# Minibinder variants against a PhnB-like domain-containing protein

The target is a PhnB-like domain-containing protein from Lactobacillaceae.

Target sequence: MTAKLYPYITFINAKEAMAYYKEVFGATNISRLPVSEDQAEYYGMMPSNLEDTTYHGEFEVAGTKILCSDAFMAEPQPSSLISILLDFDSNDTDDTKIAEDLFNKVTESDTVRVILPYSPQANGDRMGQFVDHYGITWVIRVGERIE

Starting binder: MSRRDRVLAYVDRLRRRFPHNPNILFQLKRYRKQFLEGMDEAGDDPDERAEVFAKAEKILRILEERYEELEARRRR

Predicted structure:
């Protein structure tokens, strides 16, 4: 059995962030585990904030699982070095509609900065790129599956 | 000095002990805010106040031990 790779996002407040992804990205399968009293000792937290502090969060965007938590150790530093690429199959009409609808929904929300409008590319793919409210860079690609 | 003042002084002492470590400085900033909020929520209830103090003191000791160990490893 080999490792699985997930985007893991650290937020100042993951509870609020998951609500943003639900409202703006249409995220589904949202689940959140608050910090327990046992965990608070290692993260420097007071009991009055435990319920609002996220130890483990999960949500899905276009069927892909993303993990998250609150920032315990270091302040989050957004950057463009790593992007989340959602890859959709150009041969699947459901995929192509989902990709277009997602890009439009997110970019119409006034919460993102568009880098590349969703558009055809020279190689026949369609692509769009934006930075969301939390500084995460997203790439929406529709093309032949990457293998 | 009050127990509250001793907790805040402990935070300040750690801030001064590790003035160039952004991680503990971030954690101390969050912790100080959470401690003050916990004291406000406890109000005048002596049992709730005692609990907030005890947890704060324990957490600060854990942070101190963690970062003293990391500093010692960097010097090896």
């Amino acid at each position: 059995m080999t490792a699985k790779l997930y985007p893991y996002i650290t937020f100042i407040n993951a509870k609020e962030a998951m609500a943003y992804y639900k409202e703006v990205f249409g995220a589904t399968n949202i689940s959140r585990l608050p910090v327990s009293e046992d965990q608070a000792e290692y993260y420097g937290m007071m009991p009055s904030n435990l319920e609002d502090t996220t130890y483990h969060g999960e949500f899905e965007v276009a069927g892909t699982k993303i993990l998250c938590s609150d920032a315990f150790m270091a302040e989050p530093q957004p950057s463009s070095l790593i992007s989340i690429l959602l890859d959709f199959d150009s041969n699947d009409t459901d995929d192509t509609k989902i990709a277009e609808d997602l890009f439009n929904k997110v970019t119409e929300s006034d919460t993102v900065r568009v880098i590349l409008p969703y558009s055809p590319q020279a190689n026949g793919d369609r692509m769009g790129q934006f930075v969301d409210h939390y500084g995460i860079t997203w790439v929406i690609r529709v093309g032949e599956r990457i293998e | 000095m009050s127990r509250r003042d001793r907790v805040l002084a402990y935070v300040d002492r750690l801030r001064r002990r590790f003035p160039h470590n952004p991680n503990i400085l971030f954690q101390l900033k969050r912790y100080r805010k959470q401690f003050l909020e916990g004291m406000d929520e406890a109000g005048d209830d002596p049992d709730e106040r005692a609990e907030v103090f005890a947890k704060a003191e324990k957490i600060l000791r854990i942070l101190e031990e963690r970062y003293e160990e990391l500093e010692a490893r960097r010097r090896r």

All structures and binding outcomes described here are computer predictions, not measurements.

## The contact faces of helices 2 and 3

The first mutant combines Q27I, Q34S and K58H and is predicted to be neutral. Binder Ile27 gives up a hydrogen bond to the backbone of target Met73 but packs against Met73 and Gly44. Binder Ser34 leaves target Met45 and bonds to Ser48, while binder His58 replaces a salt bridge to target Glu41 with a hydrogen bond. These exchanges may offset one another, and the starting sequence remains the working design.

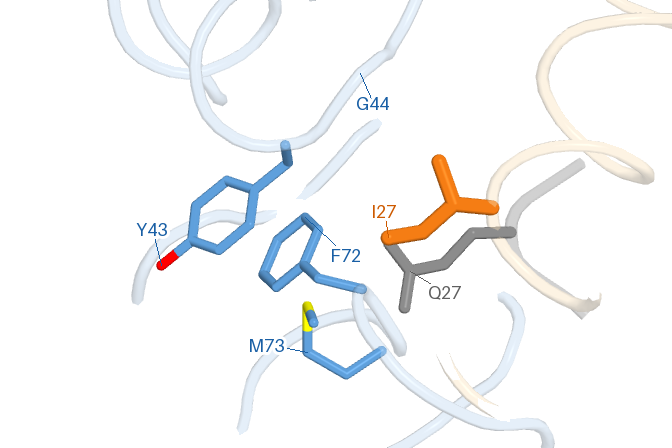
Q27I, with the old side chain in gray, the new one in orange, and target Tyr43, Gly44, Phe72 and Met73 in blue. In every panel, a dashed line is a polar contact in that particular model; only those that persist from model to model count as bonds in the text.

Together, N23L, F26W and K55F are predicted to be deleterious. Beforehand, binder Asn23 touches target Ala74, binder Phe26 lies against target Ile12, Ala71 and Met73 to Glu75, and binder Lys55 pairs with target Glu37. The mutant cannot be placed reliably on the target, and no single change can be blamed.

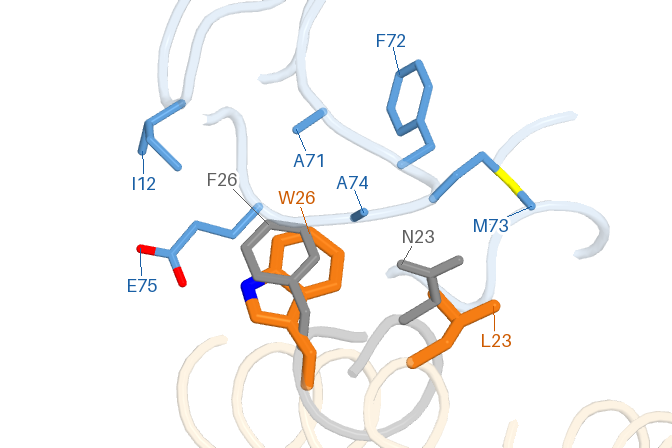
F26W and N23L beside target Ile12 and Ala71 to Glu75.

N23W alone is also predicted to be deleterious. The small binder asparagine rests on target Ala74, whereas the tryptophan mutant has no dependable binding geometry. An indole ring may be too bulky for this site.

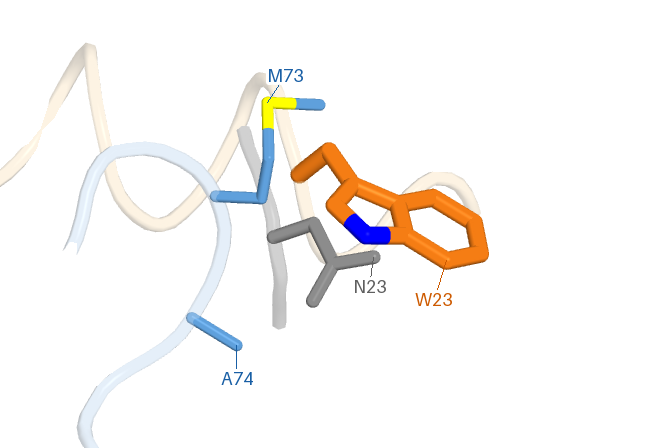
N23W beside target Met73 and Ala74.

For I62E, the prediction is neutral. Binder Ile62 only grazes target Glu41, and the glutamate finds no lasting partner. Nearby, binder Lys58 loses its salt bridge to target Glu41 while binder Ile59 gains packing on target Met46. The change is not kept.

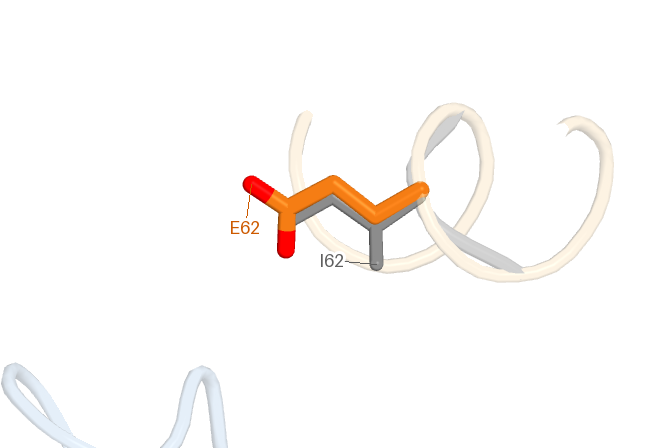
I62E, with the old binder overlaid on the new pose and no target residue near enough to draw.

## Helix 2 near target Ser48

E41K is predicted to be strongly beneficial and enters the working design. Binder Glu41 hydrogen-bonds to target Ser48, which the lysine scarcely reaches. The new contacts arise elsewhere: binder Gln34 bonds to the backbone of target Met46, binder Phe35 packs against that methionine, and binder Ile59 meets target Glu41. Releasing the Ser48 bond may let both helices settle more favorably.

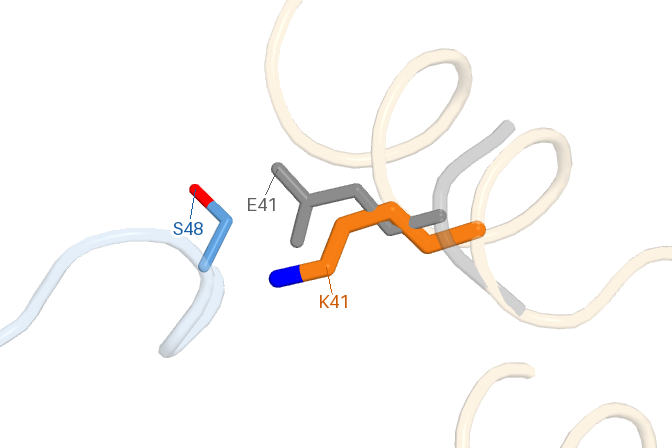
E41K beside target Ser48.

At the same position, K41R is predicted to be strongly deleterious. Unlike lysine, the arginine packs against target Ser48 and hydrogen-bonds to it. Binder Gln34, Phe35 and Ile59 lose their packing on target Met45, Met46 and Glu41, respectively. Positive charge alone therefore seems not to explain the advantage of lysine, and engaging Ser48 from here may draw the binder out of a better fit.

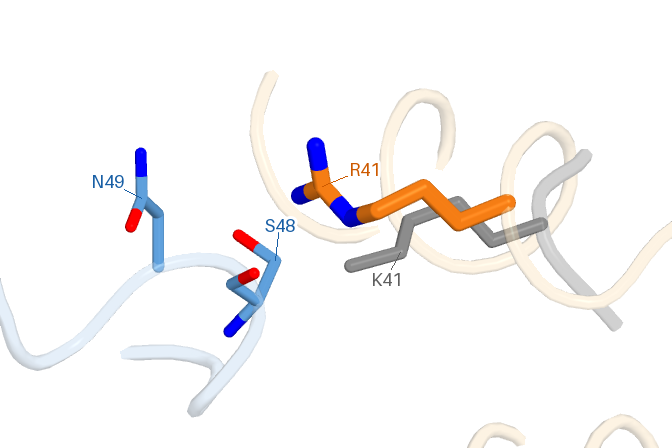
K41R beside target Ser48 and Asn49.

## The target loops around Met46 and Met73

A strongly deleterious effect is predicted for F26I. The ring of binder Phe26 spans target Ile12, Ala71, Met73, Ala74 and Glu75, and with isoleucine no convincing complex emerges. Hydrophobicity is apparently insufficient, perhaps because a short, branched side chain cannot cover the same surface as a flat ring.

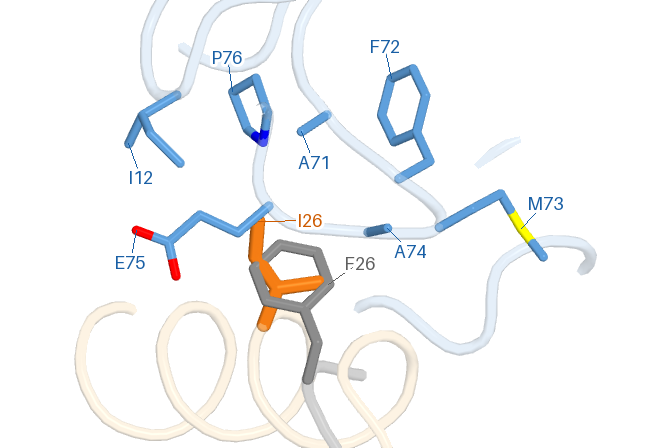
F26I beside target Ile12 and Ala71 to Pro76.

The mutant carrying Q27Y, R30M and Q34V is predicted to be strongly deleterious. All three original binder residues hydrogen-bond to the target backbone: Gln27 at Met73, Arg30 at Tyr43, Ala71 and Phe72, and Gln34 at Met46. The mutant's placement is uncertain. Methionine and valine side chains cannot supply such bonds, a plausible cause, although the three changes are not separated.

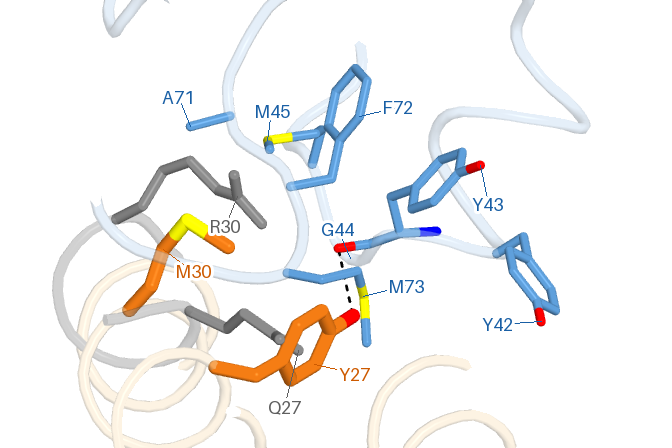
Q27Y and R30M among target Tyr42 to Met45 and Ala71 to Met73.

On helix 3, A56Y is likewise predicted to be strongly deleterious. Binder Ala56 sits against target Met46, and the tyrosine mutant yields no trustworthy pose. The alanine probably leaves room for the methionine that a large ring would take away.

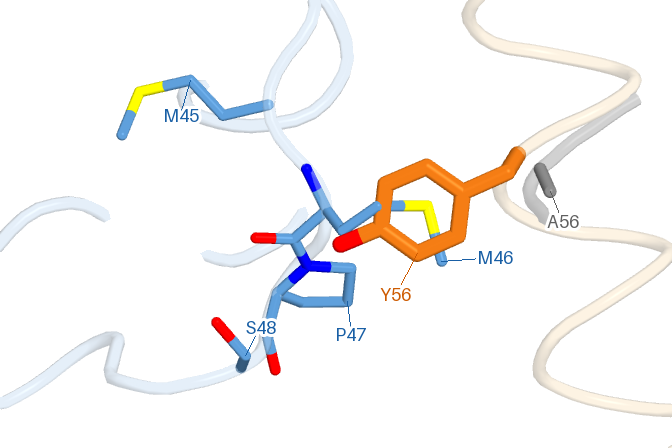
A56Y overlaid on the earlier design's pose, beside target Met45 to Ser48.

Combining R30G, A56L and L63A gives a strongly deleterious prediction. Glycine removes the backbone bonds of binder Arg30, along with its packing on target Met45 and Phe72. Binder Ala63 no longer reaches target Gly44. Binder Leu56 still touches target Met46, but binder Tyr31 and Phe35 lose it. Any of these losses could contribute.

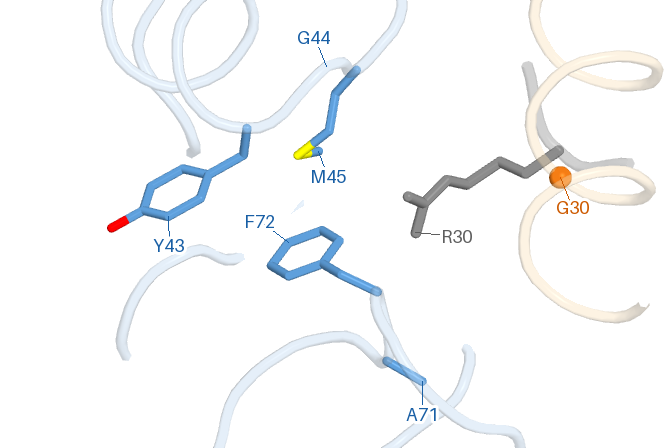
R30G among target Tyr43, Gly44, Met45, Ala71 and Phe72.

Y31F is predicted to be beneficial and joins E41K in the working design. Either binder ring packs against target Met46, so the contacts do not explain the gain. Removing the hydroxyl may spare the cost of burying a polar group beside a nonpolar side chain.

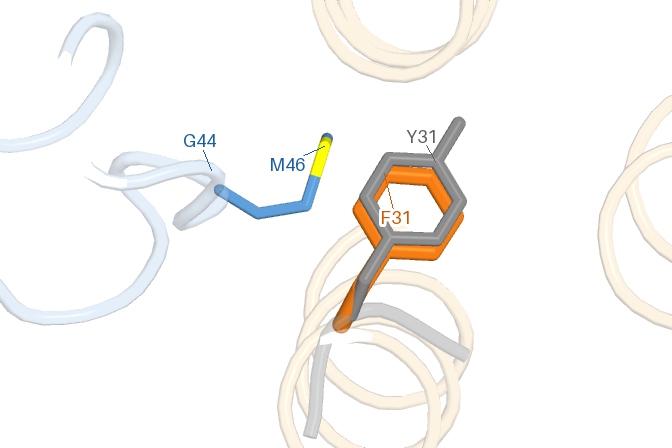
Y31F beside target Gly44 and Met46.

The shortening change Q34N is predicted to be deleterious. Binder Asn34 keeps both the backbone bond and the packing at target Met46 but loses Met45. Binder Arg30 also loses its bond to target Tyr43, and binder Gln27 switches its bond from target Met73 to Tyr43. The extra methylene of glutamine may suit the spacing of this network, although serine was tolerated here alongside other changes in the first mutant.

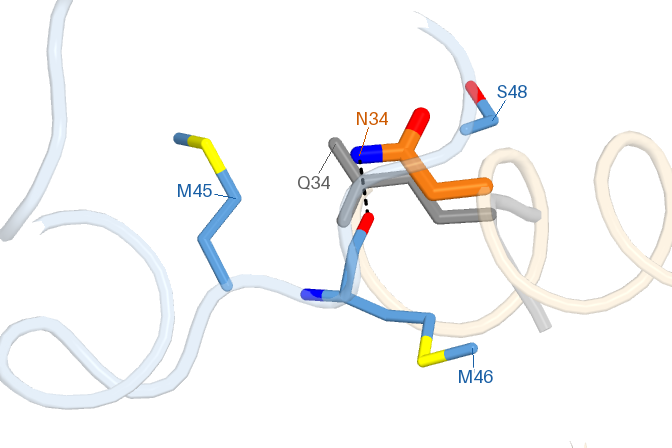
Q34N beside target Met45, Met46 and Ser48.

## Along the target from Glu37 to Ser48

As a set, G38L, E51K and I62M are predicted to be beneficial, and all three are carried forward. Where binder Gly38 only brushes target Ser48, leucine covers Met46, Pro47 and Ser48. Binder position 62 moves its packing from target Glu41 to Tyr42, whose ring is a natural partner for methionine. Binder position 51 has no stable contact before or after, though lysine may complement the acidic target helix. Added nonpolar contact is a reasonable explanation, but the share of each change is unknown.

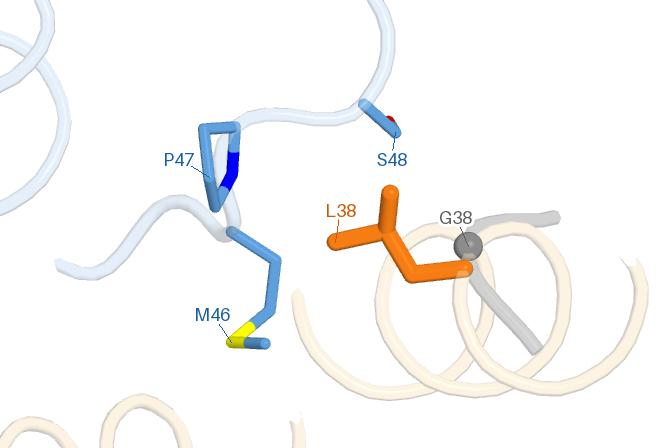
G38L beside target Met46, Pro47 and Ser48.

K58R is predicted to make no appreciable difference and is not adopted. Binder Arg58 preserves the lysine's salt bridge to target Glu41, though not its packing there, so either cation appears to serve.

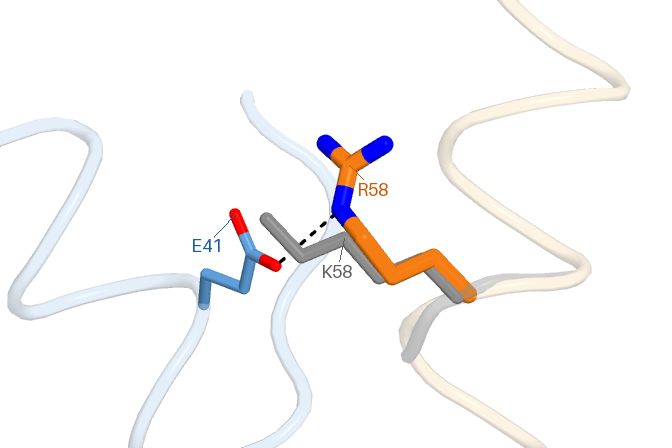
K58R beside target Glu41.

A neutral prediction also follows K55T, leaving the working design as it is. Binder Lys55 forms salt bridges with target Glu37 and Glu41 and touches Met46, whereas threonine retains only the Met46 contact. These ion pairs may add little, as is common where water competes for charged groups.

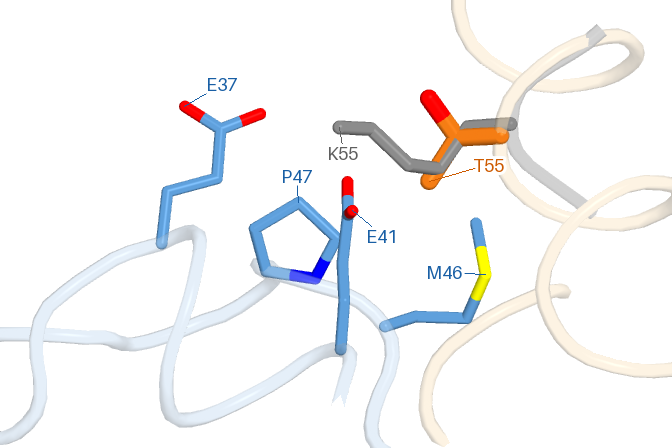
K55T beside target Glu37, Glu41, Met46 and Pro47.

## Between target Tyr43 and Phe72

The mutant with R30G, E37R and L63I is predicted to be deleterious. Binder Gly30 makes none of the arginine's contacts with target Tyr43, Met45, Ala71 and Phe72. Binder position 37 trades a hydrogen bond to target Ser48 for packing, and binder Ile63 keeps the leucine's contact with target Gly44. Loss of Arg30 is the likeliest cause, although it is never tested alone.

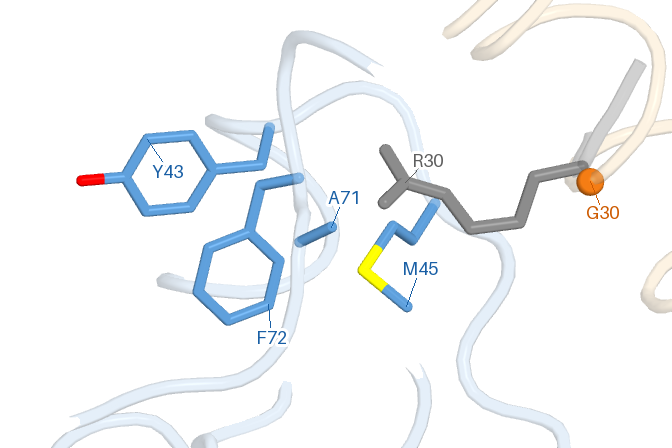
R30G among target Tyr43, Met45, Ala71 and Phe72.

## The complete interface

The best design carries Y31F, G38L, E41K, E51K and I62M, and is predicted to bind far better than the starting sequence.

Final binder: MSRRDRVLAYVDRLRRRFPHNPNILFQLKRFRKQFLELMDKAGDDPDERAKVFAKAEKILRMLEERYEELEARRRR

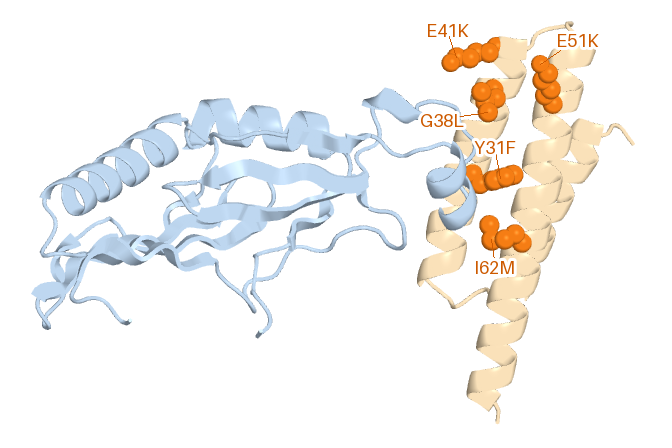
The final complex, with the target in pale blue, the binder in pale orange and side chains that differ from the start as orange spheres.

The predictions favor a binder that surrounds target Met46 with nonpolar side chains: phenylalanine rather than tyrosine at 31, a small residue at 56, and further packing from Phe35, Leu38 and Ile59. Binder Leu38, Lys51 and Met62 are supported only as a group. Against target Ala71 to Glu75, the preferred binder residues are phenylalanine at 26 and a compact asparagine at 23.

Between these patches, the models favor long polar side chains that bond to the target backbone, namely binder Gln34 and, judging from combined changes, Arg30. At binder position 41, lysine is preferred to glutamate or arginine, both of which bond to target Ser48. The salt bridges from binder positions 55 and 58 appear more negotiable.

The changes to avoid, on these predictions, are large aromatic rings at binder positions 23 and 56, isoleucine at 26, asparagine at 34, arginine at 41, and combinations that remove Arg30.